Mutating a nanobody against a JAB domain-containing protein

The target is a JAB domain-containing protein from Myxococcaceae: MRKVTSLVFRRPNGGQVAVSECVVQLLIRHRQIKDRDHEAGGVLLGRCIVDSENIVVDQASEPTGSDIRSRFRFFRSKSPAQRLVDDAWASSNGTMNYLGEWHSHPETHPHPSTVDLENWRWIASRAVLEQNFLLFLIVGIVSTQIWELDRHHMTVQQLQPVSFSA

The starting nanobody binder, numbered sequentially along its chain, was: EVQLVESGGGLVQPGGSLRLSCAASGSLENIFSKAWYRQAPGKGRELVAGITAFGSTEYADSVKGRFTISRDNAKNTLYLQMNSLRPEDTAVYYCAFLKLNPRRGLFDNYWGQGTLVTVSS

All structures and effects on binding were computed, not measured by experiment.

The first variant made F107I in the binder's CDR3. The starting design, its parent, had no reliable pose, so F107 had no known partners. The mutant was predicted to bind less avidly and was dropped. It could not be placed reliably either, leaving the result unexplained.

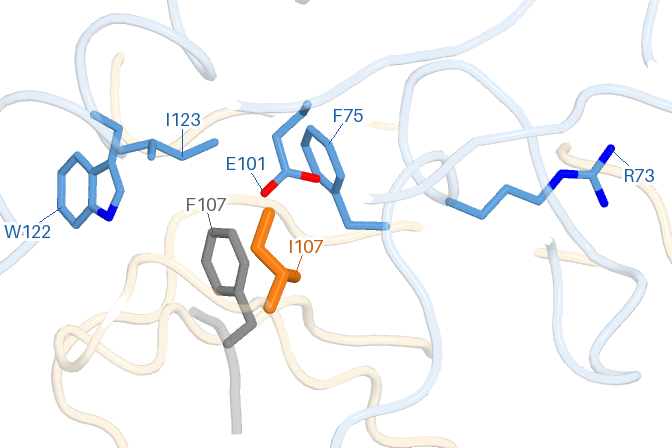
F107I near target F75, E101 and I123, with the old side chain gray, the new one orange and target residues blue. Throughout, dashed lines are the polar contacts of just the one model drawn; the description keeps to bonds found in a majority of the models.

G105P changed another CDR3 residue with no known partners. The binder was now expected to bind more readily and became the parent. P105 lay against target Y98, A127 and L129, suggesting that this largely nonpolar patch welcomed a side chain, which glycine lacks.

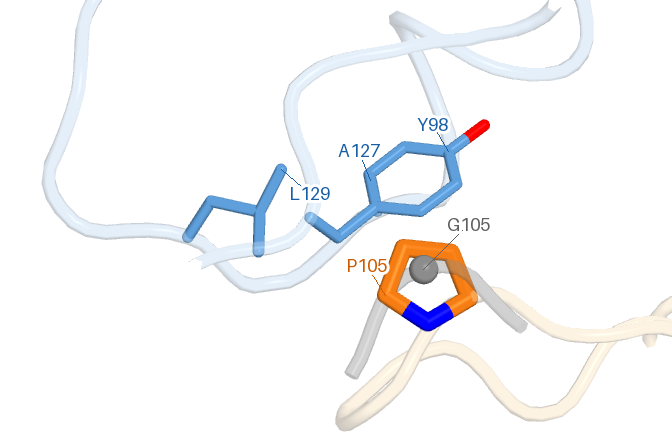
G105P with target Y98, A127 and L129.

E58A shortened a CDR2 glutamate that rested on target F72. With it in place, predicted binding was about the same, and the parent stayed. Alanine still touched F72, while binder S33 and Y37 gained hydrogen bonds to the target backbone and T52 met target F75. The charge seemed dispensable here.

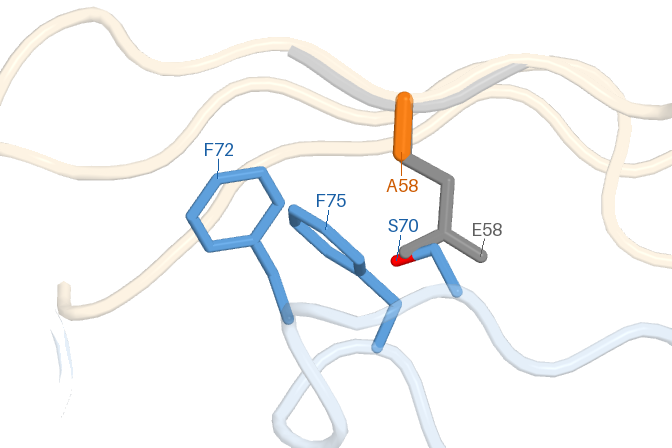
E58A near target S70, F72 and F75, with the old binder laid onto the new pose.

E58S replaced the same glutamate, still against target F72, with serine. This mutant was predicted to bind less avidly and was discarded. S58 touched target F75 instead, and the same backbone hydrogen bonds appeared as with alanine. The contacts did not clearly explain why serine fared worse.

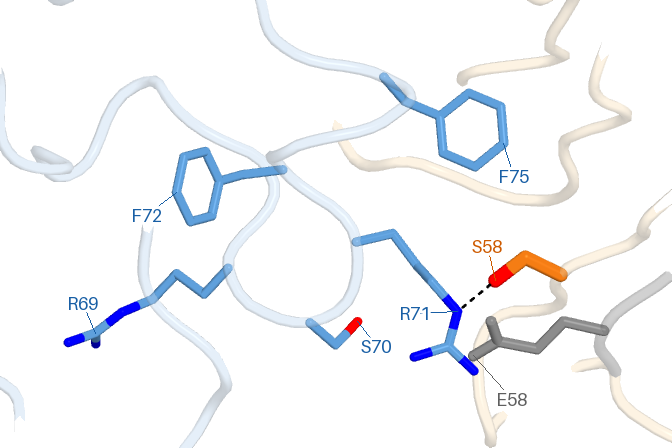
E58S near target R71, F72 and F75.

T52W enlarged a CDR2 residue that had no consistent contact with the target. The binder was now expected to bind more readily, and the mutation joined P105 in the parent. W52 reached target F72, V115 and N119, and binder S33 also met F72. The broad indole probably covered surface that threonine could not reach.

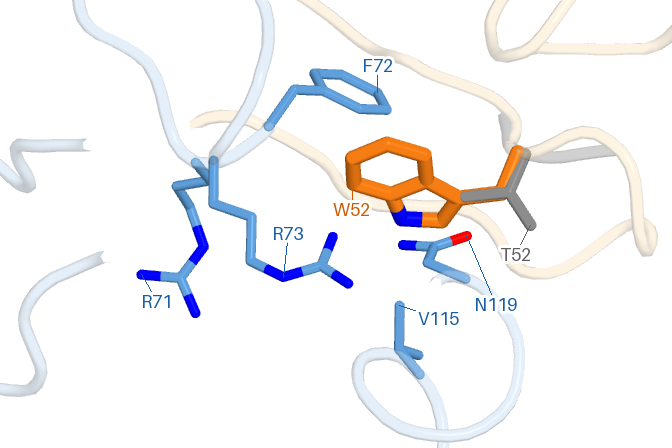
T52W with target F72, V115 and N119.

F107I was tried in this parent, where F107 sat against target F74 and I123. With isoleucine in place, modelled binding was far worse, and the variant was dropped. No reliable pose remained. A shorter, branched side chain probably could not replace the flat aromatic ring.

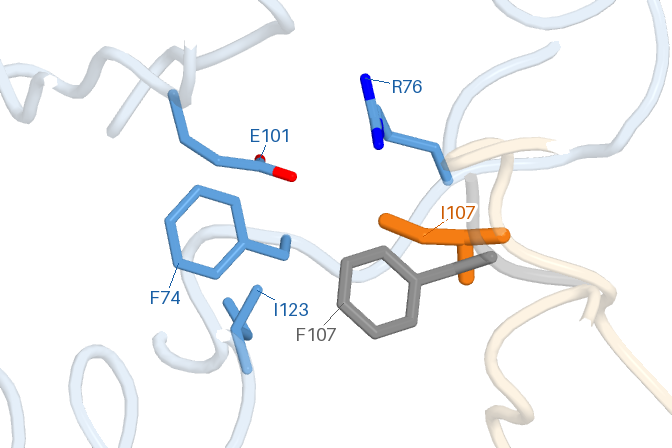
F107I near target F74 and I123, with the variant laid onto the earlier design's pose.

L100G and P105L were made together in CDR3. L100 had touched target W122 and R126, and P105 had touched target W89, Y98, A127 and L129. The double mutant was predicted to bind much less avidly and was discarded. It had no dependable pose, and this variant alone could not assign the loss to either mutation.

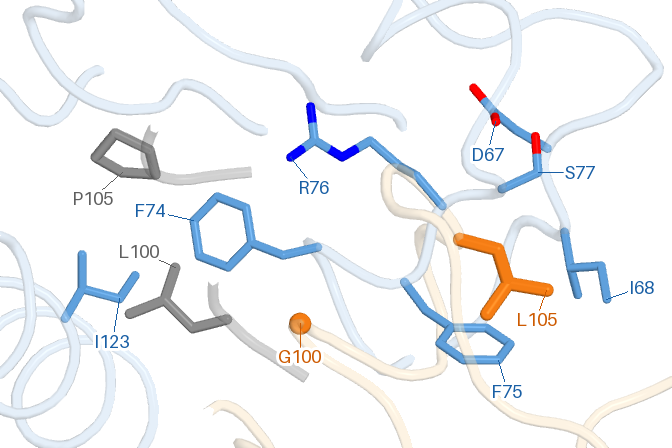
L100G and P105L with target F74, R76 and I123, the variant laid onto the earlier design's pose.

P105L alone then changed the proline on that W89, Y98, A127 and L129 patch. The binder was expected to bind about as before, so proline stayed. Leucine kept all but W89, while binder P102 gained target V128 and binder Y37 lost target I68. Nonpolar packing therefore seemed to matter more than proline's rigidity, and L100G became the likely cause of the preceding loss.

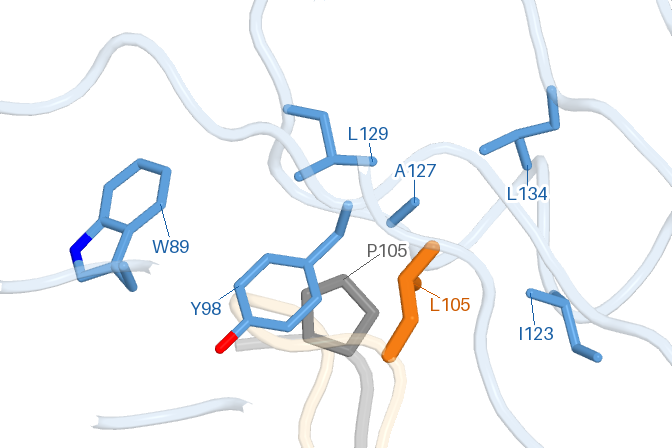
P105L with target W89, Y98, A127 and L129.

D108N removed the charge from a CDR3 residue lying against target K78. Predicted binding was about the same, and the parent was kept. N108 only grazed K78, binder R104 lost its salt bridge to target D86, and binder L106 left target V43. These contacts apparently contributed little in this parent.

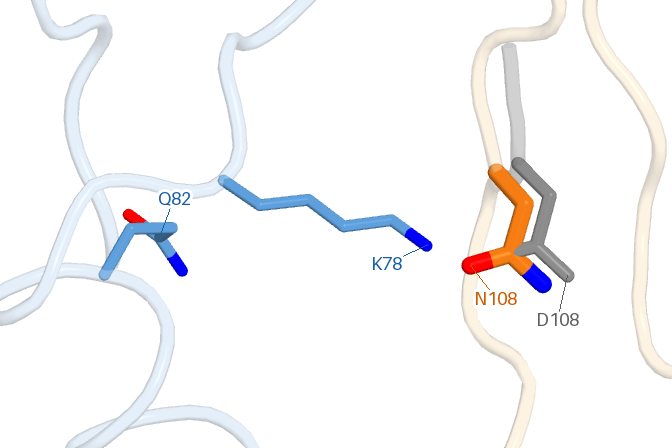
D108N with target K78 and Q82.

W52I replaced the tryptophan spanning target F72, V115 and N119. The mutant was predicted to bind much less avidly and was dropped. Isoleucine touched only target F74, while binder F32 lost target I123 and binder S33 lost F72. Taken with threonine's result, this suggested that the site needed a large surface and that hydrophobicity alone was insufficient.

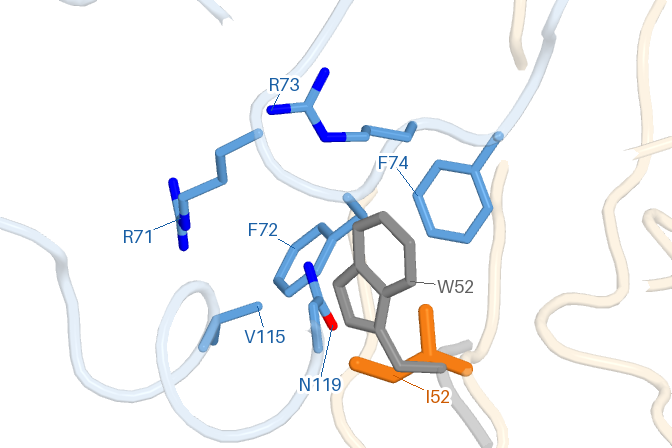
W52I with target F72, F74, V115 and N119.

L106I altered a CDR3 leucine in contact with target V43, Q82 and V85. The binder was expected to bind much as before, and leucine stayed. Isoleucine leaned on target R76 instead, so the position seemed not to depend on one exact fit.

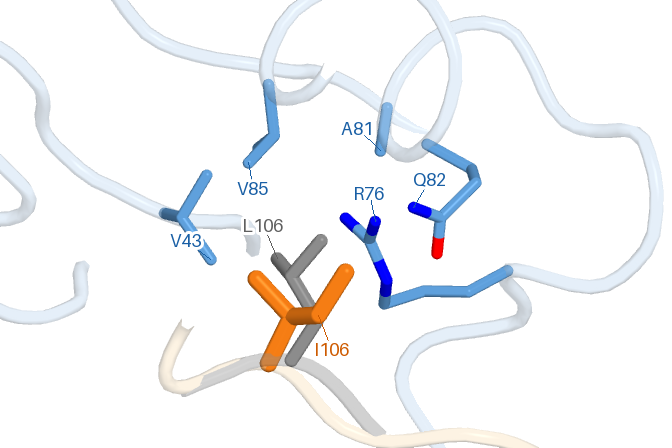
L106I with target V43, R76, Q82 and V85.

N109P changed a CDR3 residue that hydrogen-bonded to the backbone of target R76. With proline in place, modelled binding was far worse, and the variant was discarded. The binder no longer settled into a reliable pose. Proline cannot donate a hydrogen bond and restricts the backbone, and either property could have been responsible.

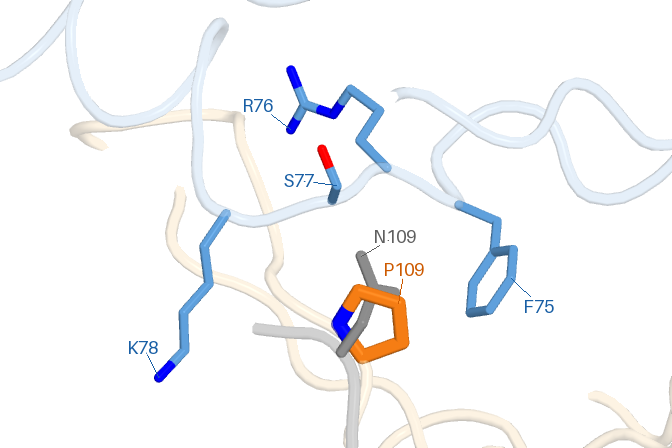
N109P near target F75, R76 and S77, with the variant laid onto the earlier design's pose.

F54L in CDR2 was combined with F107Y. F54 had rested on target E118 and W122, and F107 on target F74 and I123. The double mutant was predicted to bind more avidly and became the parent. L54 kept the same partners, whereas Y107 lay against target R76 and E101 and hydrogen-bonded to E101, presumably through its hydroxyl.

Elsewhere, binder S33, L47 and W52 left target F72. Binder S33 and Y37 engaged target F74, and binder R45 formed a backbone hydrogen bond with target R69. Tyrosine's new bond was a plausible source of the gain, but neither mutation was tested alone.

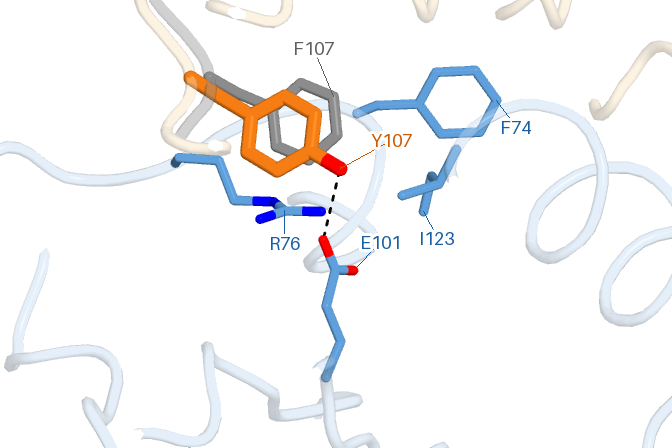
F107Y with target F74, R76, E101 and I123.

P105G and Y107F together restored the starting residues at both positions. P105 had touched target W89, Y98 and L129, and Y107 had engaged target R76 and E101. The binder was now expected to bind less readily, so the parent stayed. The pose shifted, with G105 only brushing Y98 and F107 returning to target F74 and I123. Binder N30 and Y37 also lost hydrogen bonds to the target. Lost packing at 105 fitted the earlier results, though the hydroxyl's share remained unresolved.

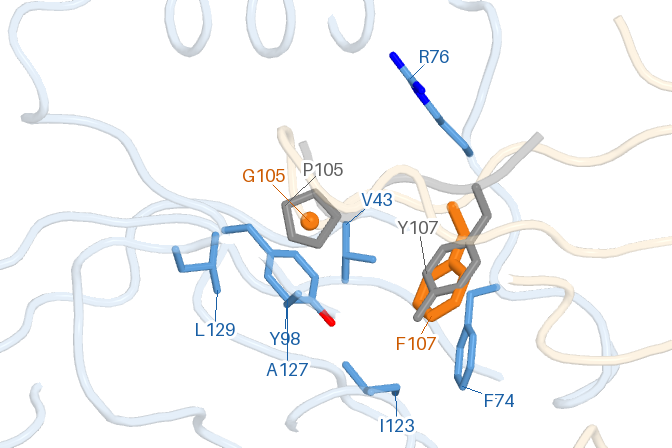
P105G and Y107F with target F74, Y98, I123 and L129.

L100N put a polar amide in place of the leucine on target W122. Predicted binding was far worse, and the variant was dropped. No reliable pose was found. Asparagine is close to leucine in size, so the position probably needed a nonpolar surface against the tryptophan, consistent with the L100G result.

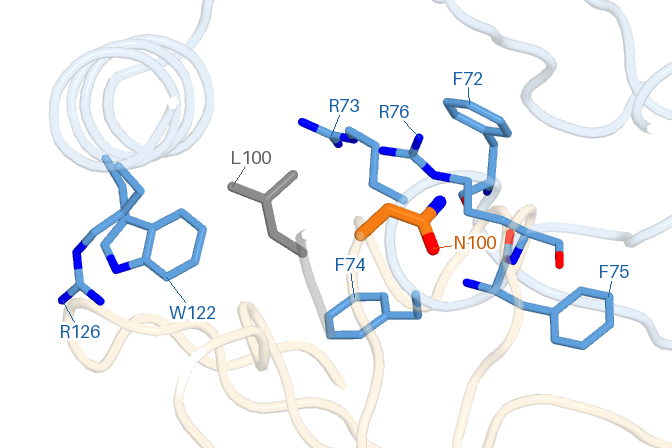
L100N near target W122 and R126, with the variant laid onto the earlier design's pose.

P102L and R104W were paired in CDR3. P102 had formed a backbone hydrogen bond with target V128, and R104 had lain against target W89. The mutant was predicted to bind much less avidly and was discarded. L102 touched V128 without that bond, and W104 reached target L45, V85 and W89. The pose shifted, costing binder Y37 and R45 their bonds to the target backbone. Added bulk may have displaced the binder, but neither mutation could be singled out.

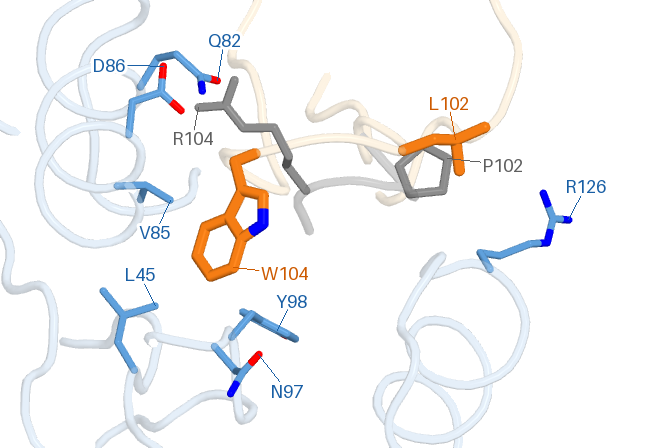
P102L and R104W with target L45, V85 and D86.

The best design carried T52W, F54L, G105P and F107Y. It had a confidently modelled interface and was predicted to bind far better than the start.

Its sequence was: EVQLVESGGGLVQPGGSLRLSCAASGSLENIFSKAWYRQAPGKGRELVAGIWALGSTEYADSVKGRFTISRDNAKNTLYLQMNSLRPEDTAVYYCAFLKLNPRRPLYDNYWGQGTLVTVSS

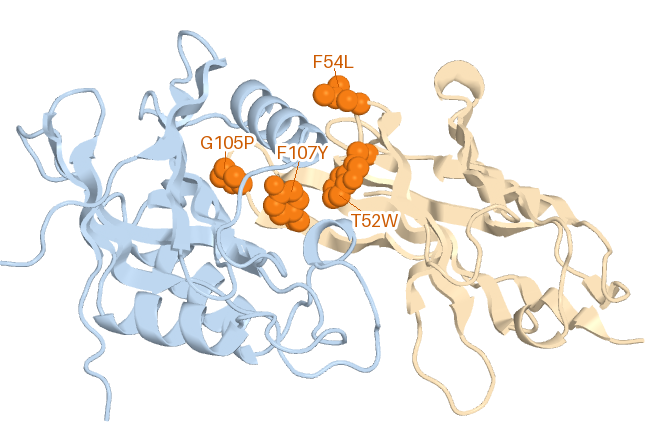
The whole final complex, with the target pale blue, the binder pale orange and side chains that differ from the start as orange spheres.

For this target, the predictions favored a large aromatic at binder position 52 against target V115 and N119, leucine at 100 on target W122, and proline or leucine at 105 against target Y98 and L129. They favored an aromatic at 107, with tyrosine reaching target E101 in the best design, where it was accompanied by L54. They also favored keeping binder N109 bonded to the backbone of target R76. Position 106 tolerated isoleucine, and the charges at 58 and 108 seemed dispensable in earlier parents, although both formed salt bridges in the final model. The changes to avoid were smaller side chains at 52, glycine or asparagine at 100, glycine at 105, isoleucine at 107, proline at 109, serine at 58, and P102L together with R104W.